# Reading the interface of a minibinder for an XRE family regulator

Target, an XRE family transcriptional regulator from Eubacteriales: MSRLNYKEYQKLIGDRIKQYRVNAGISQKDLENESGVSVRSISRLEQGASVQLESLIKILTALNLDANLDLLIPDQTKRPSFYLEDSRKPKQRVRKKERSNDNFKWGDEK

Starting binder, 79 residues: SNDELRAARLEAIREKIQFAVVLLFTGLRGDFPNSSDETIPAIVEPYGRNAVRYVAEENGLTDAEIAELEADVRQVLFQ

Predicted starting complex, target first:
Amino acid sequence: MSRLNYKEYQKLIGDRIKQYRVNAGISQKDLENESGVSVRSISRLEQGASVQLESLIKILTALNLDANLDLLIPDQTKRPSFYLEDSRKPKQRVRKKERSNDNFKWGDEK
Amino acid sequence: SNDELRAARLEAIREKIQFAVVLLFTGLRGDFPNSSDETIPAIVEPYGRNAVRYVAEENGLTDAEIAELEADVRQVLFQ
């Protein structure tokens, strides 16, 4: 896997944000209206330039991509392990969903 | 093909985590454009590790899969 420098990271994310916008069928102007972020800033982000974190969050929220940021700072009260002294109490049925190696099979295969 | 489906699911998880990590990096770089090359990666890495641990618990990932995802986070941020 090749290493990306920060400019390549920014270009990657900009390309992906554009793909989500285009797949949603909306223009940059539509996104401006929904997010409150200027077309200039949206265009800069999509081309791989940095924008302030506030603007980034507004754009992601308008595209319904803000849940990805939740992964970085998840609501700990929703984790079963939050309520345990040991942070690894199994979920009610180990919501691993059989996600150990065998449980990545479709759940109906036995 | 079960191995293929598990690999595809792991790849989807990896992409979701990488997307989130790069998003945070991009916003912090926008807020702190003059930071040293190591500062923002060092800030973001713990959040990326937390995301891996959260997903691991939710999806029943093995220790080896967790280690791989955590290494991917470091590689994206530091090399």

The site considered here includes the target's N-terminal residues, its helix bearing Tyr6 to Arg16, and leucine-rich helices with adjoining loops between its Ala49 and Phe82. All structures and binding verdicts are computed predictions, untested by experiment.

Each design modifies the current lead, the best binder so far. At first this is the starting binder, which has no reliably predicted placement on the target.

## Design 1

Q: Would Arg9→Ile in helix 1 and Gln79→Tyr at the binder's tail hurt binding? Neither original residue has established contacts.

A: Yes, they are predicted to hurt. The placement stays uncertain, so contacts cannot explain why.

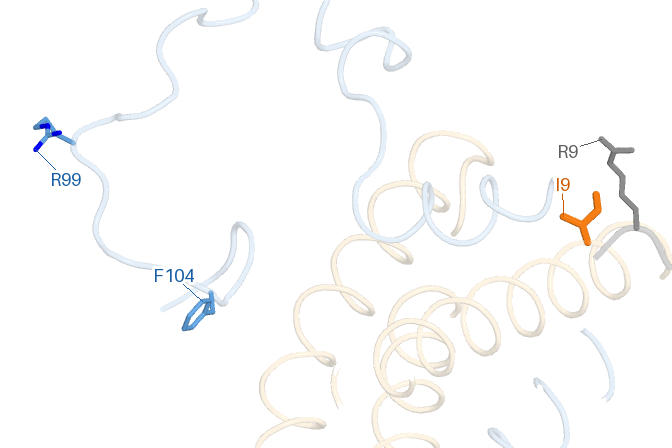
Arg9→Ile with target Arg99 and Phe104; close-ups show the old side chain gray, the new one orange and target residues blue. Dashes in these pictures mark polar contacts in a single prediction; the text follows the consensus of the predictions, so the two can differ.

## Design 2

Q: Can a variant with Leu23→Tyr in helix 1 and Asn59→Trp in helix 2, both without known partners, out-bind the current lead?

A: No, it is predicted to fall short. Again, there is no dependable interface to interpret.

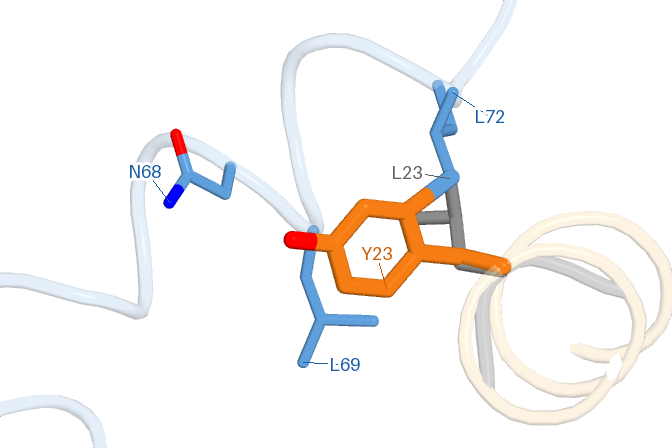
Leu23→Tyr with target Asn68, Leu69 and Leu72, the old binder overlaid on the new pose.

## Design 3

Q: Does Leu77→Glu, at a helix 3 position with no assigned contacts, make a tighter or a looser binder?

A: Looser, by prediction. The binder still finds no convincing position, leaving the cause open.

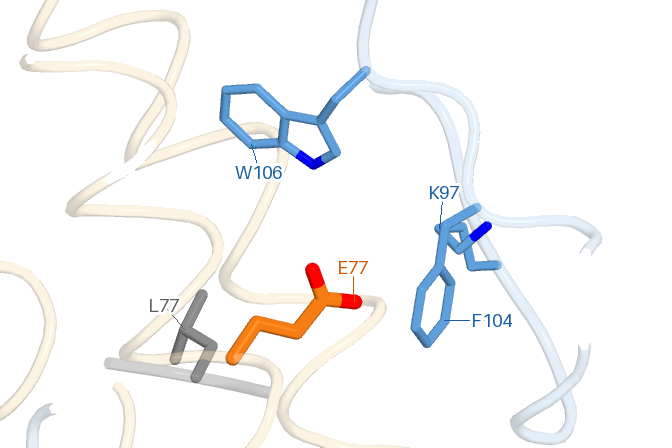
Leu77→Glu with target Lys97, Phe104 and Trp106, the old binder overlaid on the new pose.

## Design 4

Q: Do the prospects for binding survive Phe25→Tyr in helix 1 and Gln75→Tyr in helix 3? The old residues' partners are unknown.

A: Yes, and predicted binding improves greatly, making this the current lead. The binder now docks convincingly, with Tyr25 against target Tyr6 and Tyr75 against target Arg3 and Leu4. The rings may anchor it around the target's N-terminus, though neither replacement can be credited alone.

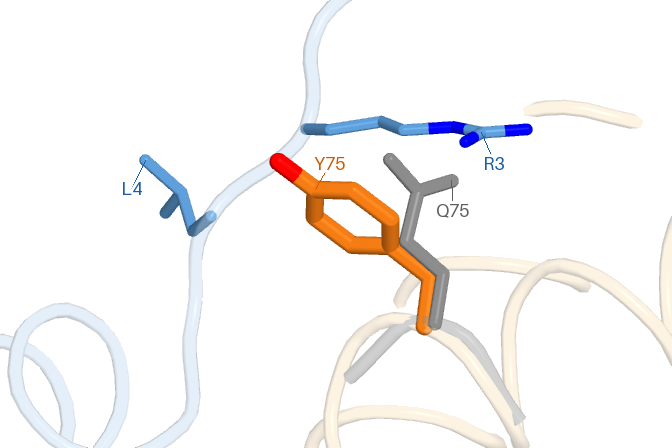
Gln75→Tyr with target Arg3 and Leu4, the old binder overlaid on the new pose.

## Design 5

Q: Would Val21→Ile and Tyr75→Trp hurt binding? Val21 in helix 1 grazes target Leu72, while Tyr75 rests on target Arg3 and Leu4.

A: Yes, they are expected to hurt. Ile21 still only grazes its partner. Trp75 adds target Asn5 to the old contacts, but binder Val76 loses that same residue, so the larger ring may crowd its neighbor.

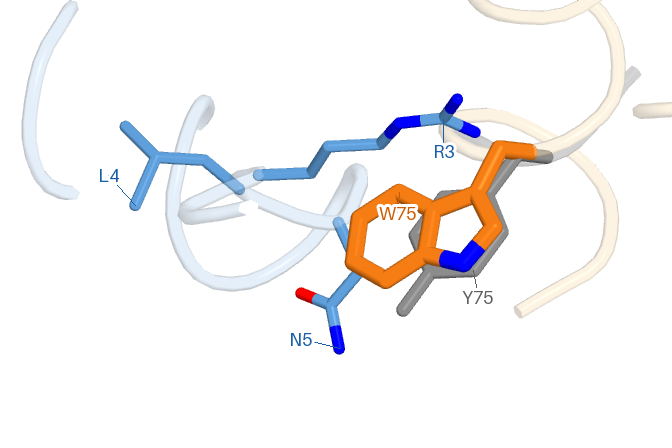
Tyr75→Trp with target Arg3, Leu4 and Asn5.

## Design 6

Q: Can a variant with Leu23→His and Asp72→Ile out-bind the current lead? Leu23 in helix 1 nestles among target Ile13, Leu56, Leu60 and Leu69; Asp72 in helix 3 forms a salt bridge with target Arg3.

A: No, it is predicted to fall far short, and its placement becomes unreliable. Polar histidine probably suits the hydrophobic pocket poorly, and isoleucine cannot form the salt bridge.

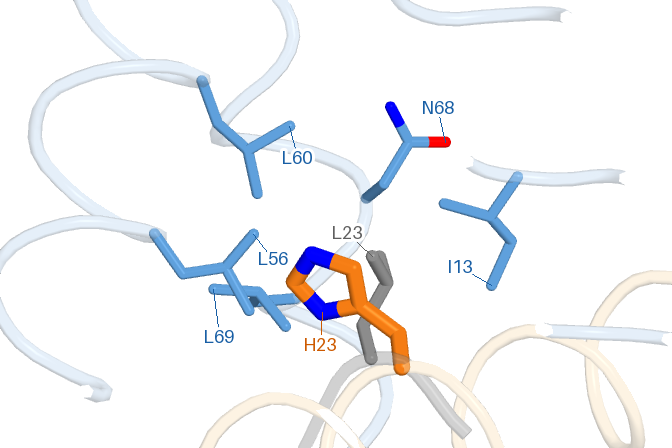
Leu23→His with target Ile13, Leu56, Leu60, Asn68 and Leu69, the variant overlaid on the earlier pose.

## Design 7

Q: Is binding tighter or looser with Thr26→Asn and Gly30→Trp in helix 1? Thr26 hydrogen-bonds to target Gln10 and touches target Ser50; Gly30 skims target Ser50, Val51 and Gln52.

A: Far looser, by prediction, with no trustworthy docking. Tryptophan may not fit beside the target loop, and asparagine may miss threonine's hydrogen bond.

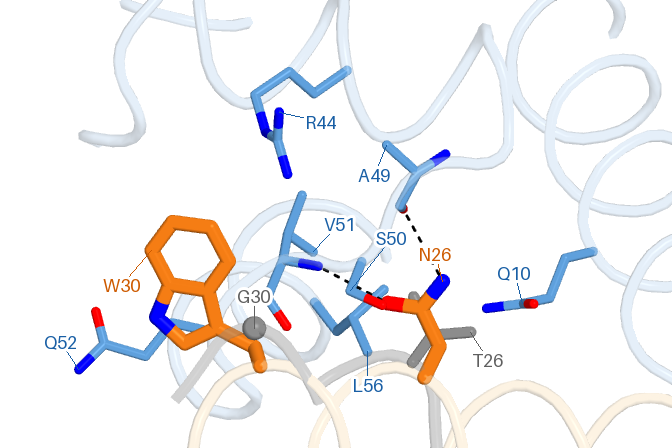
Thr26→Asn and Gly30→Trp with target residues including Gln10, Ser50, Val51 and Gln52.

## Design 8

Q: Does binding survive Phe19→Tyr and Tyr47→Phe intact? Phe19 in helix 1 meets target Tyr9, Leu12, Ile13 and Arg16; Tyr47 in helix 2 meets target Leu72 and Ile73.

A: Yes, predicted binding is about the same, and the current lead stays. Phe47 keeps its partners, suggesting the hydroxyl is dispensable there. Tyr19 now contacts target Ile13 and Asn68.

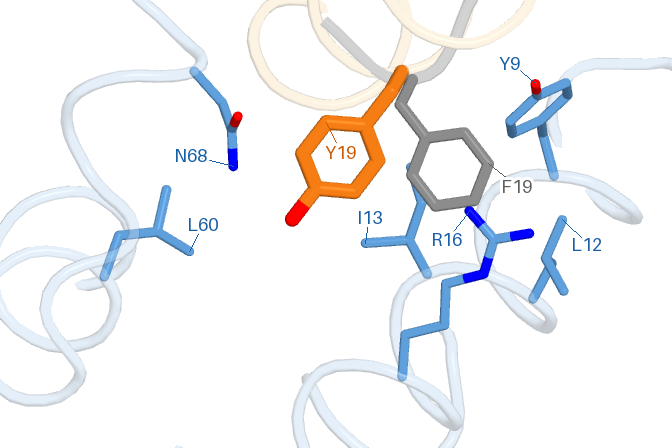
Phe19→Tyr with target Tyr9, Leu12, Ile13, Arg16, Leu60 and Asn68.

## Design 9

Q: Would Tyr75→Ile, replacing the ring beside target Arg3 and Leu4, hurt how the binder sticks?

A: Yes, it is predicted to hurt. Ile75 keeps target Arg3 but loses target Leu4. Tyrosine seems to offer a reach that isoleucine lacks, without tryptophan's bulk.

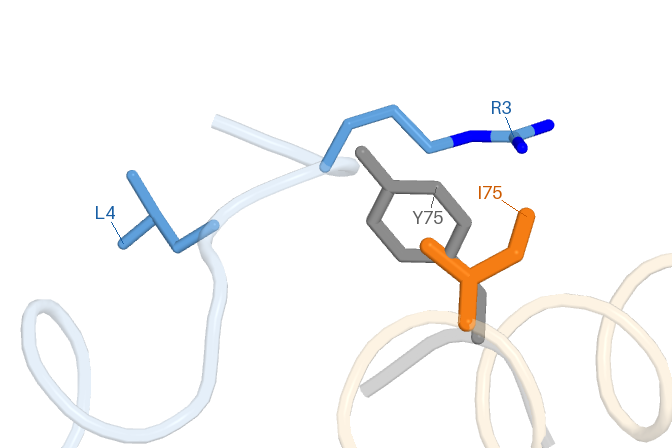
Tyr75→Ile with target Arg3 and Leu4.

## Design 10

Q: Can a variant with Leu28→Met and Arg29→Asn in helix 1 out-bind the current lead? Leu28 brushes target Leu53, and Arg29 lies against target Ser50.

A: No, modelled binding falls far short, and the docking turns uncertain. Asparagine may be too short to reach the target loop, but these modest contacts hardly explain so large a drop.

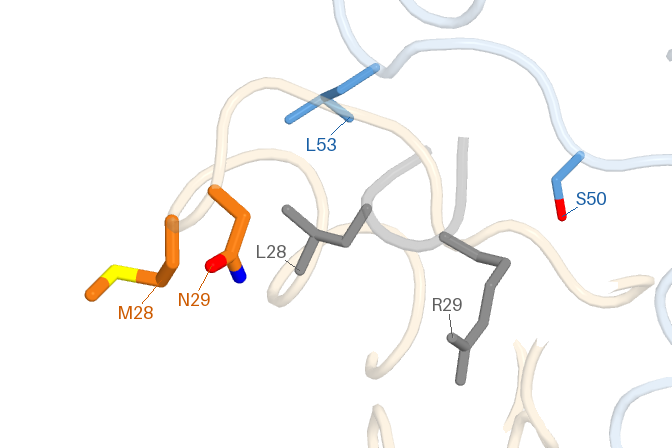
Leu28→Met and Arg29→Asn with target Ser50 and Leu53, the variant overlaid on the earlier pose.

## Design 11

Q: Do Lys16→Ile and Glu57→Trp tighten or loosen binding? Lys16 in helix 1 just reaches target Leu71. Glu57 in helix 2 lies against target Arg79 in a salt bridge and hydrogen-bonds to target Ser81.

A: They are predicted to loosen it. Ile16 meets target Phe104 and Trp106, and Trp57 meets target Arg79 and Pro80. This packing apparently fails to repay the lost polar interactions.

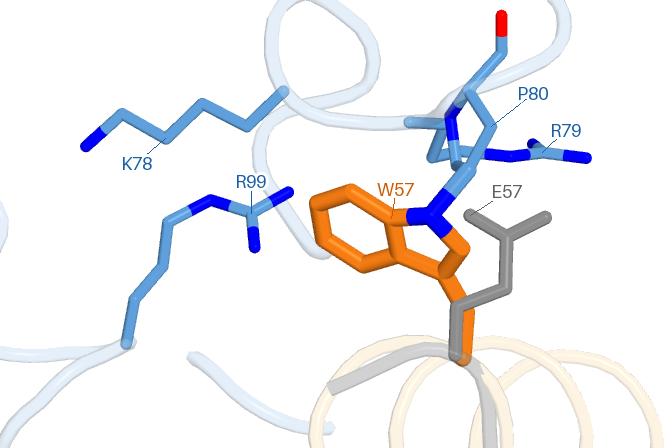
Glu57→Trp with target Lys78, Arg79, Pro80 and Arg99, the old binder overlaid on the new pose.

## Design 12

Q: Does binding survive Ala12→Ile and Phe19→Met in helix 1 intact? Ala12 has no steady partner, while Phe19 touches target Tyr9, Leu12, Ile13 and Arg16.

A: Yes, and predicted binding improves greatly; both carry forward. Met19 contacts target Ile13 and Arg16, perhaps fitting more easily than a rigid ring. Ile12 gains no lasting contact but could contribute indirectly.

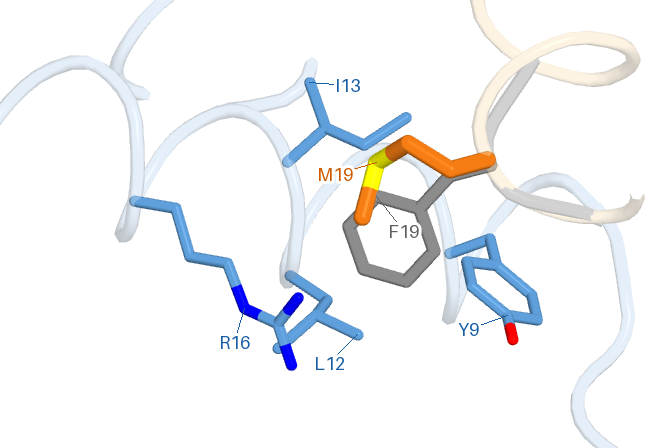
Phe19→Met with target Tyr9, Leu12, Ile13 and Arg16.

## Design 13

Q: Would the loop replacements Asp37→Glu and Gln79→Asn hurt binding? Asp37 has no regular partner, and Gln79 lightly touches target Asn5.

A: No, they are predicted to help, and this becomes the current lead. Asn79 makes a backbone hydrogen bond with target Asn5, possibly securing the binder's tail. Glu37 remains unengaged, its contribution unknown.

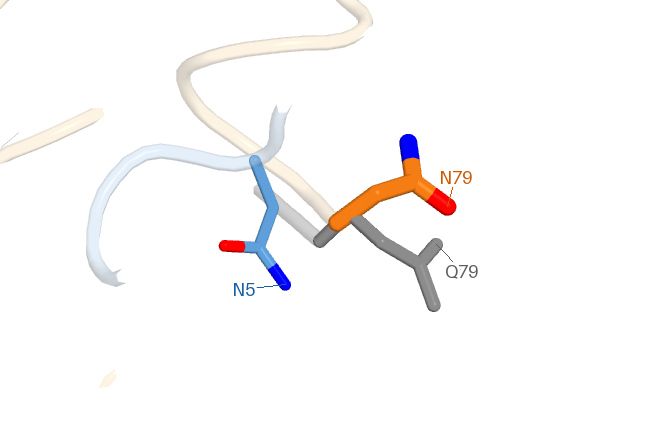
Gln79→Asn with target Asn5.

## Design 14

Q: Can the Gln18→Ala variant out-bind the current lead? Gln18 in helix 1 leans on target Tyr9.

A: Yes, by prediction it can, so Ala18 is kept. It still touches target Tyr9, as binder Met19 now does. Binder Val22 and Val76 gain target Tyr6, with Val76 giving up its packing against target Asn5. Small, helix-favoring alanine probably lets the surfaces settle closer.

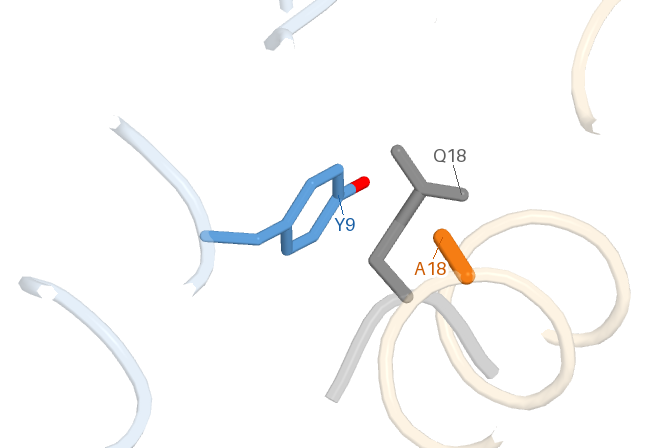
Gln18→Ala with target Tyr9.

## Design 15

Q: Is the binder tighter or looser with Leu24→Val and Asn59→Ile? Leu24 in helix 1 contacts target Leu72; Asn59 has no consistent target contact.

A: Looser, as modelled. The partners are unchanged and do not explain it, though both new side chains are beta-branched, which can suit helices poorly.

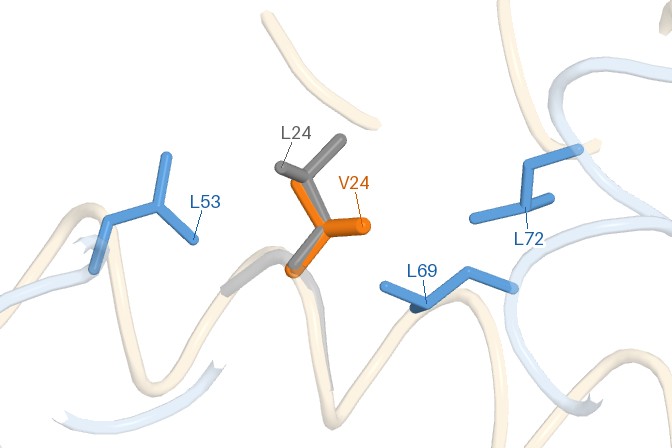
Leu24→Val with target Leu53, Leu69 and Leu72.

## Design 16

Q: Does binding survive Tyr25→Glu and Asn59→Tyr intact? Tyr25 now rests on target Tyr6 and Gln10, while Asn59 lacks a steady partner.

A: No, predicted binding weakens sharply. Glu25 keeps only target Tyr6, and Tyr59 gains nothing. Binder Thr26 loses its hydrogen bond to target Gln10, binder Arg29 trades target Ser50 for target Tyr6, and binder Val76 loses that tyrosine. The ring at position 25 may organize this patch.

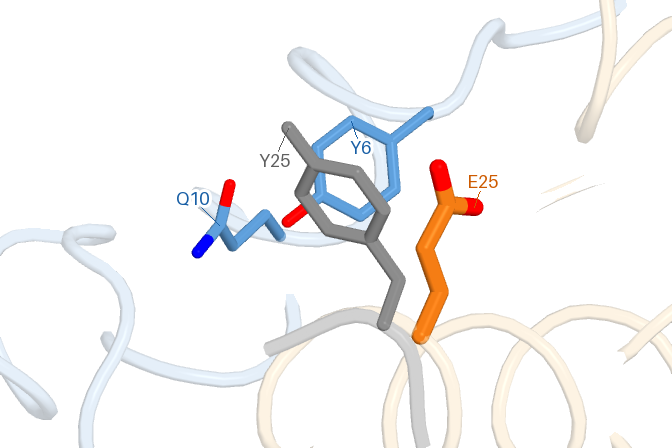
Tyr25→Glu with target Tyr6 and Gln10.

## Design 17

Q: Would Ala18→Leu with Tyr25→Glu hurt binding? Ala18 touches target Tyr9, and Tyr25 touches target Tyr6 and Gln10.

A: Yes, the predicted harm is large. Leu18 keeps target Tyr9, but binder Met19 loses it, and Glu25 again loses target Gln10. Binder Thr26 and Arg29 take up target Tyr6, while binder Val76 leaves it for target Asn5. The repeated drop casts suspicion on glutamate, although it is never tested alone.

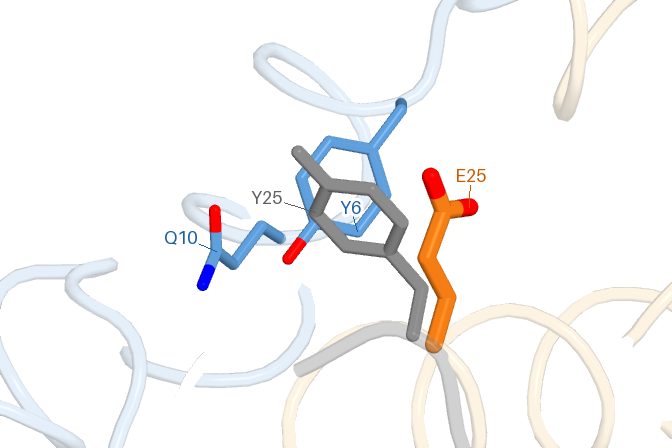
Tyr25→Glu with target Tyr6 and Gln10.

## Design 18

Q: Can a variant with Arg14→Lys and Glu15→Leu in helix 1 out-bind the current lead? Arg14 has no stable target contact; Glu15 forms a salt bridge with target Arg16.

A: No, it is expected to fall short. Lys14 stays unengaged, and Leu15 touches target Tyr9, probably a poor exchange for the charge pair.

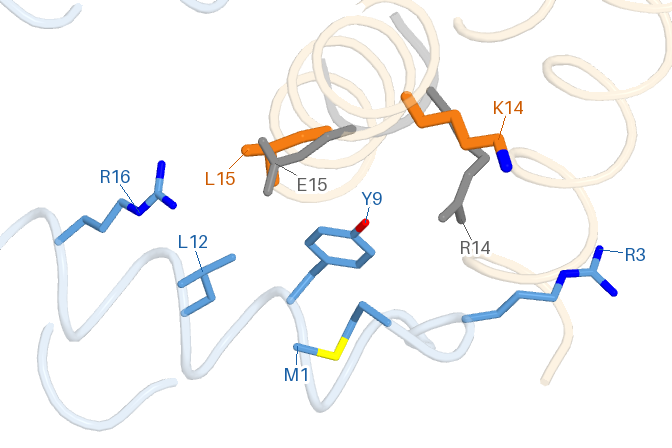
Glu15→Leu and Arg14→Lys with target Met1, Arg3, Tyr9, Leu12 and Arg16.

## Design 19

Q: Do Met19→Lys and Glu58→Val give a tighter or a looser binder? Met19 lies against target Tyr9, Ile13 and Arg16; Glu58 in helix 2 has no persistent partner.

A: Far looser, by prediction, with no dependable placement. Lysine would put a positive charge beside hydrophobic surface and target Arg16, a plausible cause, although Val58 may contribute.

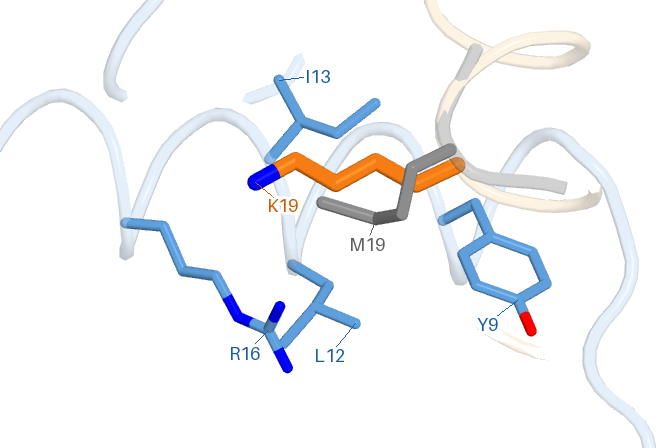
Met19→Lys with target Tyr9, Leu12, Ile13 and Arg16, the variant overlaid on the earlier pose.

## What this target wants

Design 14 is the overall best, with a confidently modelled interface and far better predicted binding than the start. It carries Ala12→Ile, Gln18→Ala, Phe19→Met, Phe25→Tyr, Asp37→Glu, Gln75→Tyr and Gln79→Asn.

Final binder: SNDELRAARLEIIREKIAMAVVLLYTGLRGDFPNSSEETIPAIVEPYGRNAVRYVAEENGLTDAEIAELEADVRYVLFN

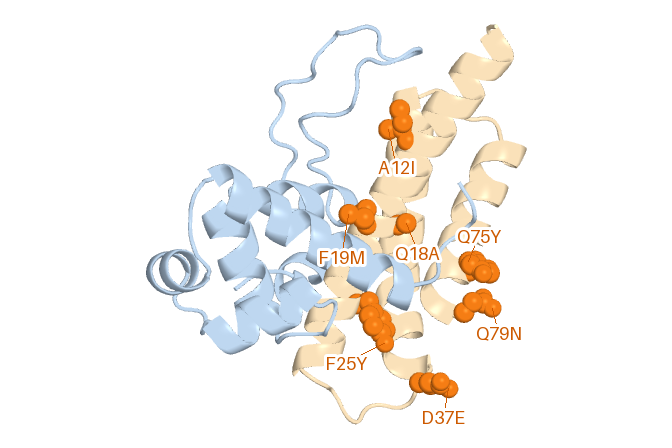
The final complex, target pale blue and binder pale orange, with side chains that differ from the start as orange spheres.

The predictions favor a hydrophobic face on binder helix 1: small Ala18 against target Tyr9, flexible Met19 beside target Ile13, and Leu23 in the target's leucine-rich pocket, flanked by binder Val22 and Leu24. Farther along, they favor aromatic Tyr25 on target Tyr6, hydrogen-bonding Thr26 at target Gln10, and long Arg29 and tiny Gly30 by the target's Ser50 loop.

At the edges, they favor binder Tyr75, Val76 and Asn79 along the target's N-terminus, and acidic Glu15 and Glu57 opposite target Arg16 and Arg79. They disfavor lysine at binder position 19, histidine at 23, glutamate at 25, bulk at 18 or 30, isoleucine or tryptophan at 75, and trading salt bridges for hydrophobic packing. Among these positions, only 18 and 75 are tested singly, so the other preferences remain inferences from contacts and paired replacements.